Reading a nanobody interface on an SCP2 domain

The surface this nanobody covers is a stretch of beta strands and neighbouring loops, where acidic and basic side chains mix with small nonpolar patches. It belongs to an SCP2 domain-containing protein from an unclassified Chloroflexota bacterium. All structures and binding effects here are predictions from computer models, not measurements.

Target: MPYFRDTAHFYETVGALMDRAKNDPHVGPKIAKSGLIIQFQYHKPEAVTTINAKDKPSQPGTFLDIIHGPTALKPDIEMSMEADTANLFWNKKINLAAAIAKGQIKIKGSLPKVLALLPAIEPLYTQYRALLKEKGYEDLIVK

Starting nanobody: QVQLQESGGGLVQPGGSLRLSCAASGTGSLSSYVGWYRQAPGKERELVASIFSSGLTFYAESVEGRFTISRDNVKNTLYLQMNSLKPEDTAMYYCRDIFDFSWGQGTQVTVSS

Folding the sequences together gives this model.
């Protein structure tokens, strides 16, 4: 069974985790330092989320912008995957490099730059589980 | 992988219309996320319009209200209806399967008197 009912469900979970990262004082600055525009393209269900760490943030008190849905921004890095793969990743069930090597996650752009961000996002794994519990989506927690 | 071929480009006067088609061939199908890009001489490719398999659309500000993207999942074809064309719409237009990172070869659109 797919983890996500629809695009709204995906944005309320994985999308909301990204929304928290934009003003997280430990994660936000490290992603902002990358200076990258990174677009994540999902299917089953369809969704698109774009991190803009290249331009000045549009909101006070944030380190970067998060855009859900299609956008005219030109990404430096694009990553494509099934939505279920993203849930497994945030449950720490997927090694990013291995998933790319197997074709589970497709990438256009600099793989070394993406891999360099993995230490920066480490705090988000715990925050994802907490977010799922807060919103009543414990069925997305994978042990 | 899907193979993509654009058609329908040409020369048109300002204010005119063209309809672009993008046929997917082989054993592959268009993915759930496809779109049209364009590239003017000396410029980078830019997203013009995109569409999900659900029918949800996106348009660049410069073309909104004038262009309409659509897809036919049975014929495995992506379309771009271009109305009220302006000289600044002159470009090579590319079909893209965005999820699959696949590009067509392009079709030239020239808007001039």
């Amino acid at each position: 069974m797919p983890y996500f009912r629809d695009t709204a469900h995906f944005y309320e979970t994985v999308g909301a985790l990204m929304d928290r990262a934009k003003n997280d004082p430990h994660v936000g600055p490290k992603i902002a330092k990358s200076g990258l525009i990174i677009q994540f393209q999902y299917h089953k269900p369809e969704a698109v989320t774009t991190i803009n760490a290249k331009d000045k943030p549009s909101q006070p008190g944030t380190f970067l912008d998060i855009i859900h849905g299609p956008t005219a921004l030109k990404p430096d890095i694009e990553m494509s995957m099934e939505a279920d793969t993203a849930n497994l990743f945030w449950n720490k069930k997927i090694n990013l490099a291995a998933a790319i090597a197997k074709g589970q996650i497709k990438i256009k752009g600099s793989l070394p730059k993406v891999l360099a961000l993995l230490p920066a996002i480490e705090p988000l794994y715990t925050q994802y589980r907490a977010l799922l519990k807060e919103k009543g989506y414990e069925d997305l927690i994978v042990k | 992988q899907v193979q993509l071929q654009e058609s329908g480009g040409g020369l048109v006067q300002p204010g005119g219309s063209l309809r672009l088609s993008c046929a997917a061939s082989g054993t592959g199908s268009l993915s759930s996320y496809v779109g049209w890009y364009r590239q003017a001489p000396g410029k980078e490719r830019e997203l013009v319009a995109s569409i999900f398999s659900s029918g949800l659309t996106f348009y660049a500000e410069s073309v909104e209200g004038r262009f309409t993207i659509s897809r036919d999942n049975v014929k495995n074809t992506l379309y771009l209806q271009m109305n009220s064309l302006k000289p600044e719409d002159t470009a090579m237009y590319y079909c893209r399967d965005i999820f699959d990172f696949s590009w067509g070869q392009g079709t030239q659109v020239t808007v001039s008197s």

Residues are numbered sequentially along each chain, not by an antibody scheme. Each design makes one substitution in the nanobody and is compared with the running best, initially the starting sequence.

Q: What happens with tyrosine in place of Phe99, in CDR3?

A: Predicted binding is improved, and this becomes the running best. Phenylalanine lies against the target's His43, Ser80 and Met81, with a backbone hydrogen bond to Ser80. Tyrosine keeps that bond and trades Met81 for Gln41 in this model. Its hydroxyl may suit these largely polar neighbours.

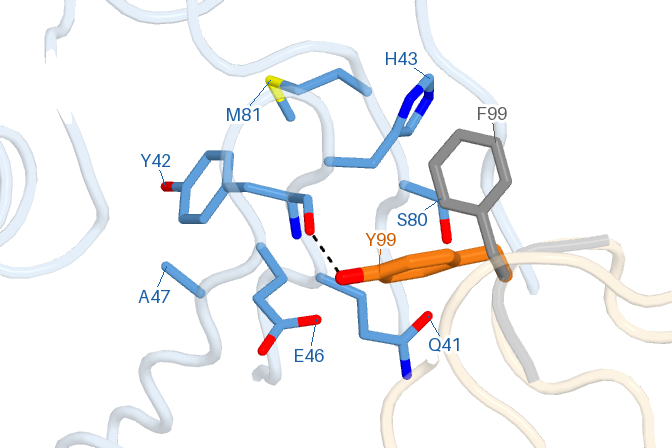
Tyrosine (orange) in place of Phe99 (gray), with target residues including Gln41, His43, Ser80 and Met81 in blue. Dashes in these pictures mark polar contacts in a single prediction; the text follows the consensus of the predictions, so the two can differ.

Q: How does tryptophan fare in place of Ser54, in CDR2?

A: It ranks far lower. Serine donates a hydrogen bond to the target's Glu46, whereas the tryptophan design has no reliably modelled complex. A bulky ring probably cannot reproduce that close polar contact.

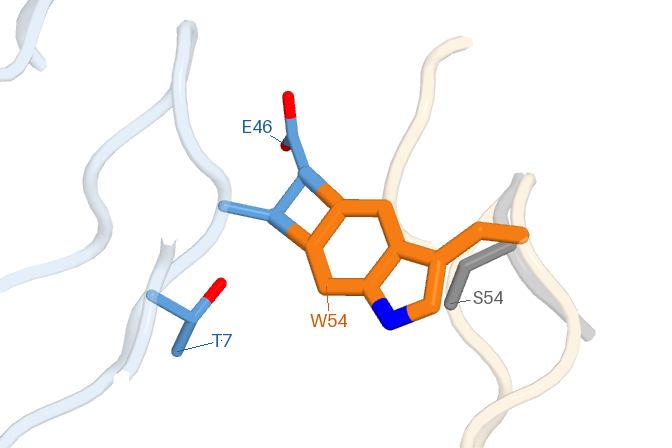
Tryptophan in place of Ser54, with target Thr7 and Glu46.

Q: What about methionine in place of Ser54?

A: This is a much poorer predicted binder, with no dependable placement on the target. Methionine is flexible, but has no hydroxyl to offer the target's Glu46.

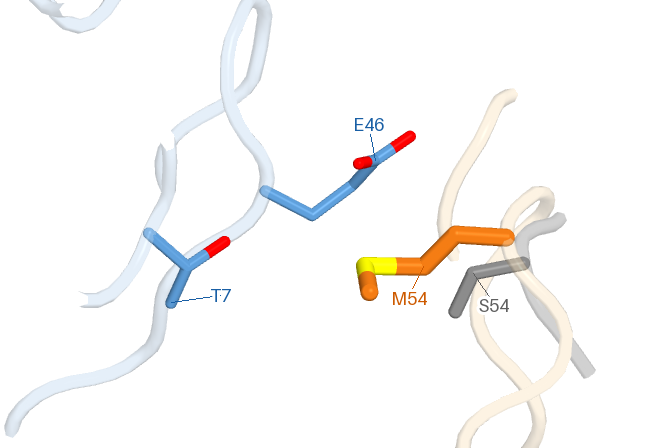
Methionine in place of Ser54, with target Thr7 and Glu46.

Q: What does leucine do in place of Phe58, in CDR2?

A: It underperforms badly in silico. Phenylalanine rests on the target loop of Pro70, Thr71 and Ala72, while leucine leaves the binding mode uncertain. Prolines stack well against aromatic rings, so a flat face may matter more than hydrophobicity alone.

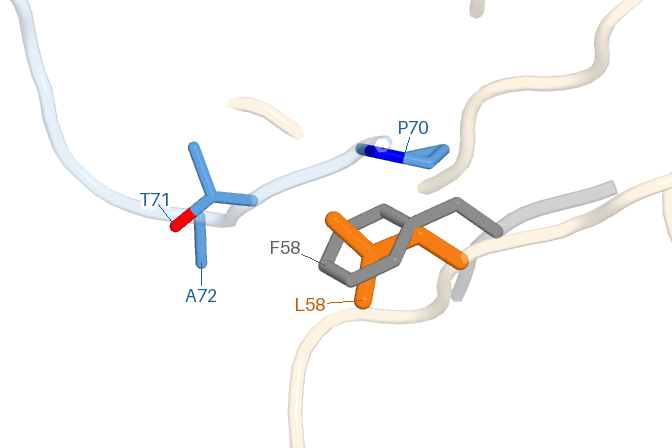
Leucine in place of Phe58, with target Pro70, Thr71 and Ala72.

Q: And lysine in place of Ser50, in CDR2?

A: Predicted binding is sharply reduced. Serine only grazes the target's Pro70, and with lysine no trustworthy complex emerges. There may be too little room here for a longer side chain.

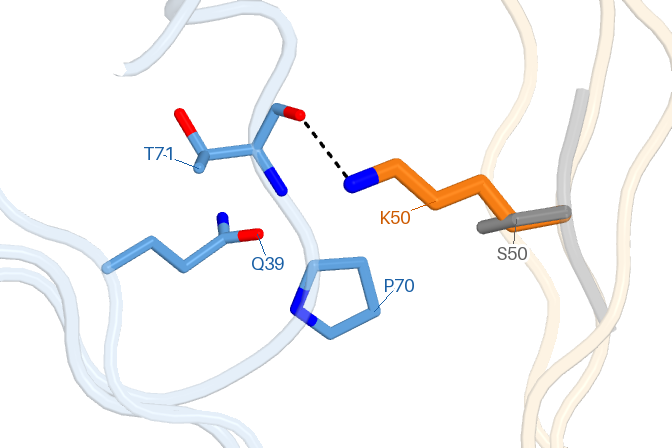
Lysine in place of Ser50, with target Gln39, Pro70 and Thr71.

Q: What follows from tyrosine in place of Phe101, in CDR3?

A: The design ranks much lower. Phenylalanine nestles among the target's Glu78 to Ser80 and Lys106 to Lys108, but the tyrosine version cannot be placed with confidence. The site may be too snug for an added hydroxyl.

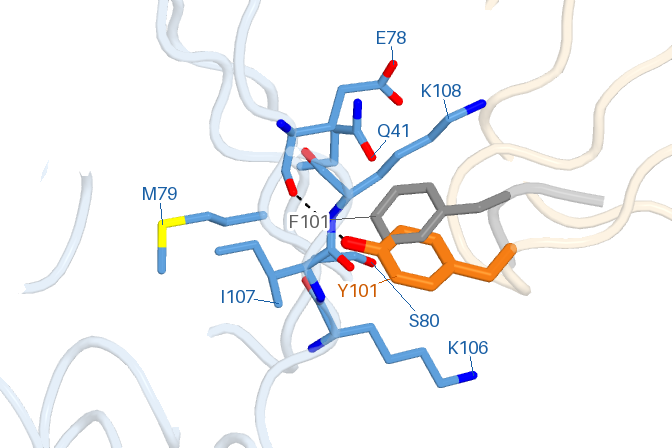
Tyrosine in place of Phe101, with target residues including Glu78, Ser80, Lys106 and Lys108.

Q: How does tryptophan do in place of Phe58?

A: It outperforms the running best in silico and replaces it, carrying Tyr99 along. Tryptophan keeps phenylalanine's packing on the target's Pro70, Thr71 and Ala72 and adds a hydrogen bond to the Pro70 backbone. The nanobody's Tyr33 also gains contact with the target's Gln41. Indole seems to suit this loop by offering both a broad face and an NH donor.

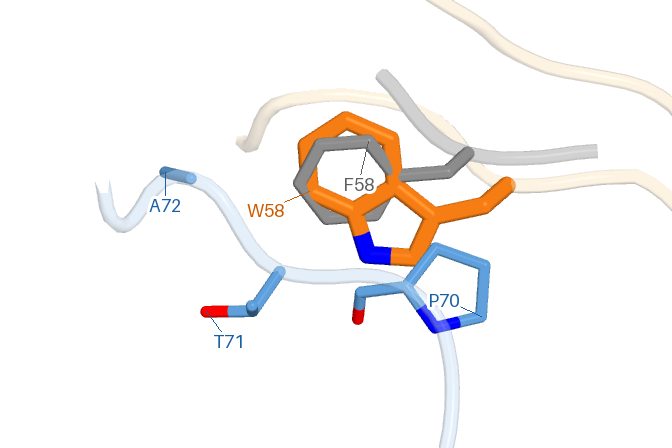
Tryptophan in place of Phe58, with target Pro70, Thr71 and Ala72.

Q: What is the effect of serine in place of Tyr99?

A: Predicted binding is essentially unchanged, and Tyr99 stays. In the running best, tyrosine hydrogen-bonds to the target's His43 and packs against His43, Ser80 and Met81. Serine retains only the backbone bond to Ser80. The ring thus seems dispensable, though the contacts do not explain why losing it costs so little.

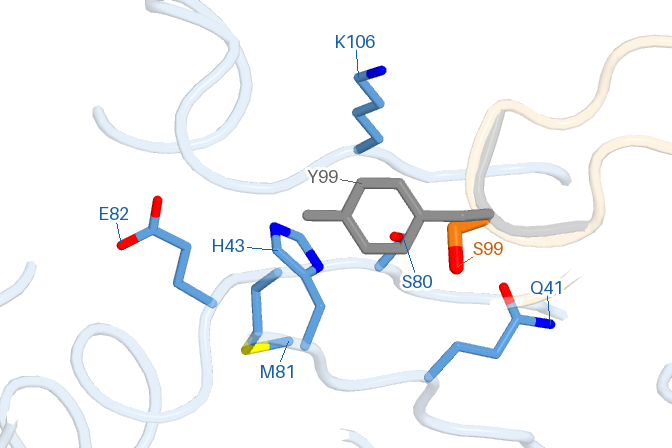
Serine in place of Tyr99, with target residues including His43, Ser80 and Met81.

Q: What about tryptophan in place of Phe101?

A: It is predicted to weaken binding greatly. Phenylalanine's fit between the target's Glu78 and Lys108 gives way to an uncertain pose. As with tyrosine, the likely problem is size.

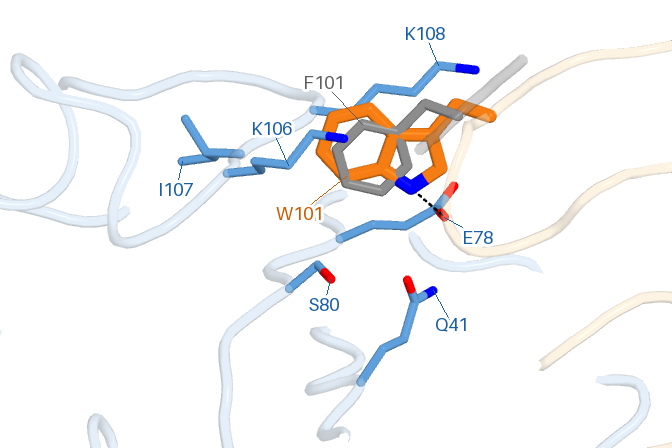
Tryptophan in place of Phe101, with target residues including Glu78, Ser80, Lys106 and Lys108.

Q: What happens with glycine in place of Tyr33, in CDR1?

A: The design falls far lower in the ranking. Tyrosine spans the target's Gln41, Val48 and Pro70, and without it no convincing complex forms in the model. Glycine presumably leaves this nonpolar patch uncovered.

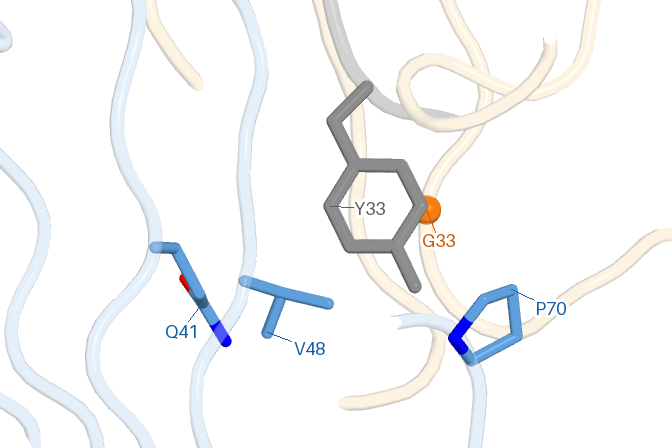
Glycine in place of Tyr33, with target Gln41, Val48 and Pro70.

Q: How does arginine fare in place of Tyr99?

A: It makes a far poorer predicted binder. With no reliable pose, tyrosine's contacts with the target's His43, Ser80 and Met81 have no clear replacement. Since serine is tolerated, arginine's charge or length is a likelier cause than the missing ring.

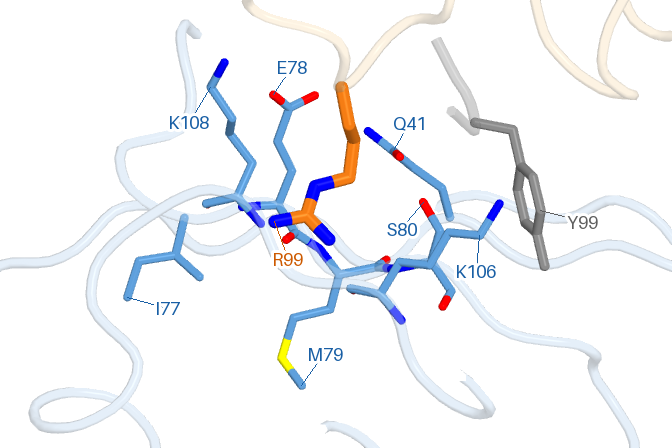
Arginine in place of Tyr99, overlaid on the earlier pose, with target residues including Glu78, Ser80 and Lys106.

Q: What does asparagine do in place of Ser32, in CDR1?

A: It ranks lower. Serine just brushes the target's His43, while asparagine packs against it. The contacts do not explain the drop, but they show that touching more need not help.

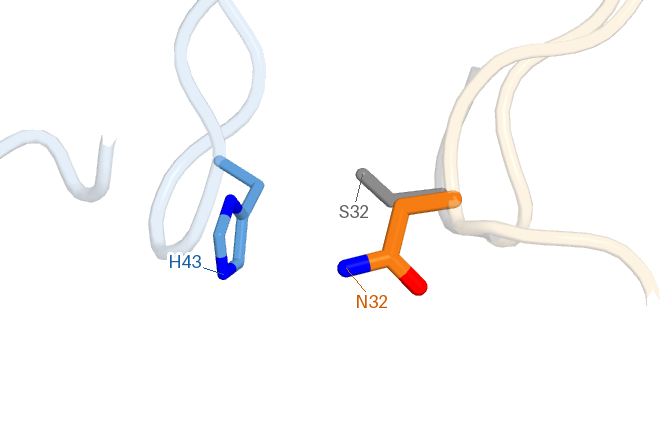
Asparagine in place of Ser32, with target His43.

Q: And isoleucine in place of Ser50?

A: Predicted binding is greatly reduced. Isoleucine presses on the target's Pro70, which serine hardly reaches, but the nanobody's Tyr33 loses its own hold on that proline. The nanobody's Tyr99 also picks up the target's Tyr42. As suspected for lysine, extra bulk may crowd the site.

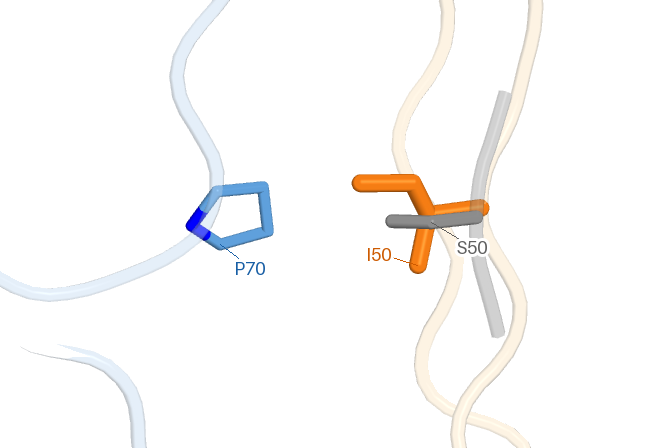
Isoleucine in place of Ser50, with target Pro70.

Q: What comes of lysine in place of Arg96, in CDR3?

A: It underperforms by a wide margin in silico. Arginine forms a salt bridge with the target's Glu78, and the lysine design has no settled pose. The charge is the same, so arginine's reach and forked guanidinium group probably matter.

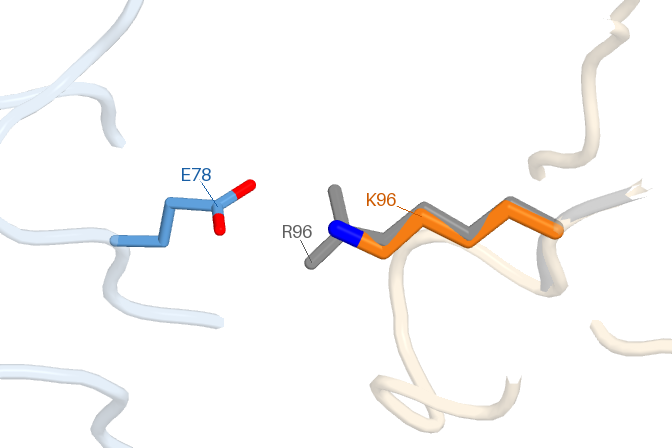
Lysine in place of Arg96, overlaid on the earlier pose, with target Glu78.

Q: What about arginine in place of Ser53, in CDR2?

A: It is predicted to strengthen binding, and joins Tyr99 and Trp58 in the running best. Serine has no consistent contact with the target, whereas the arginine design gains a backbone hydrogen bond to the target's Glu46. No salt bridge appears, though positive charge near this glutamate may help.

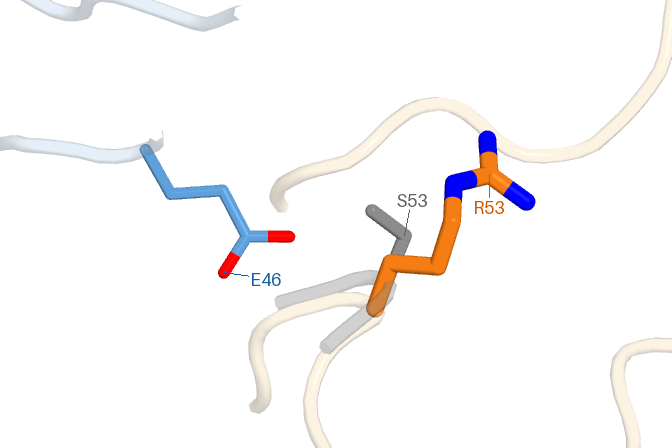
Arginine in place of Ser53, with target Glu46.

Q: How does aspartate do in place of Tyr33?

A: It ranks far lower. Tyrosine's packing on the target's Gln41, Val48 and Pro70 is replaced by no dependable binding mode. Like glycine, aspartate lacks a ring to cover the patch, and its charge probably suits valine and proline poorly.

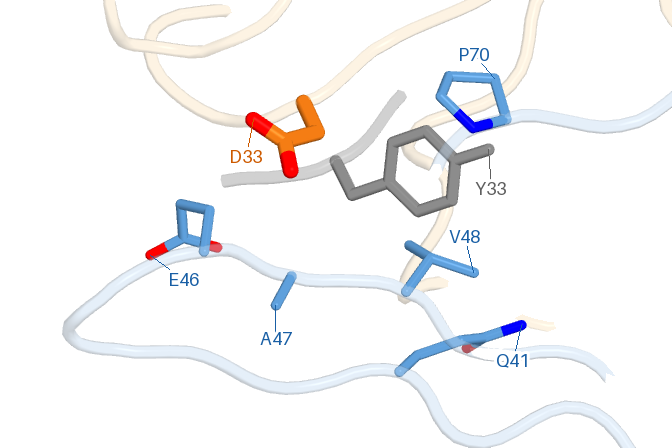
Aspartate in place of Tyr33, with target residues including Gln41, Val48 and Pro70.

Q: What happens with aspartate in place of Ser54?

A: Predicted binding is much reduced. Serine now makes both side-chain and backbone hydrogen bonds with the target's Glu46, while aspartate yields no credible complex. It lacks serine's hydroxyl, as tryptophan and methionine do, and probably repels the glutamate too.

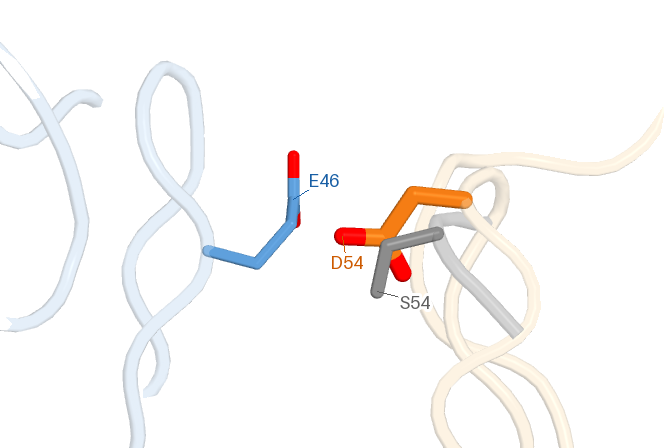
Aspartate in place of Ser54, with target Glu46.

The overall best design carries arginine in place of Ser53, tryptophan in place of Phe58 and tyrosine in place of Phe99. It ranks far higher than the starting nanobody, and its interface is predicted with confidence.

Final nanobody: QVQLQESGGGLVQPGGSLRLSCAASGTGSLSSYVGWYRQAPGKERELVASIFRSGLTWYAESVEGRFTISRDNVKNTLYLQMNSLKPEDTAMYYCRDIYDFSWGQGTQVTVSS

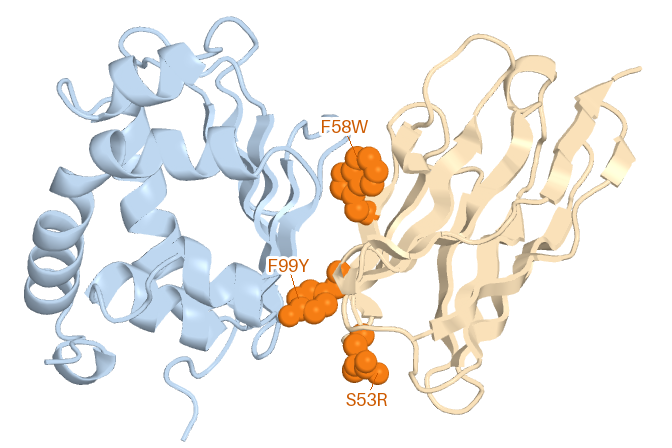
The final complex, with the target in pale blue, the nanobody in pale orange and the substituted side chains as orange spheres.

Against this target, the predictions favor aromatic cover around its Val48 and Pro70, supplied by the nanobody's Tyr33, Trp58 and the untested Phe52. Trp58 also gives the loop backbone a hydrogen-bond donor. On the strands, they favor phenylalanine at nanobody position 101 and arginine at 96, paired with the target's Glu78. Beside the target's Glu46, they favor serine at nanobody position 54 and arginine at 53.

Nanobody position 99 accepts tyrosine or serine, both keeping the backbone bond to the target's Ser80. Salt bridges from the nanobody's Glu44 and Asp100 to the target's Lys74 and Lys106, respectively, appear in both the starting and final models but are untested.

In the nanobody, the predictions argue against enlarging Ser32, Ser50, Ser54 or Phe101, removing the rings at 33 or 58, and placing arginine at 99 or lysine at 96.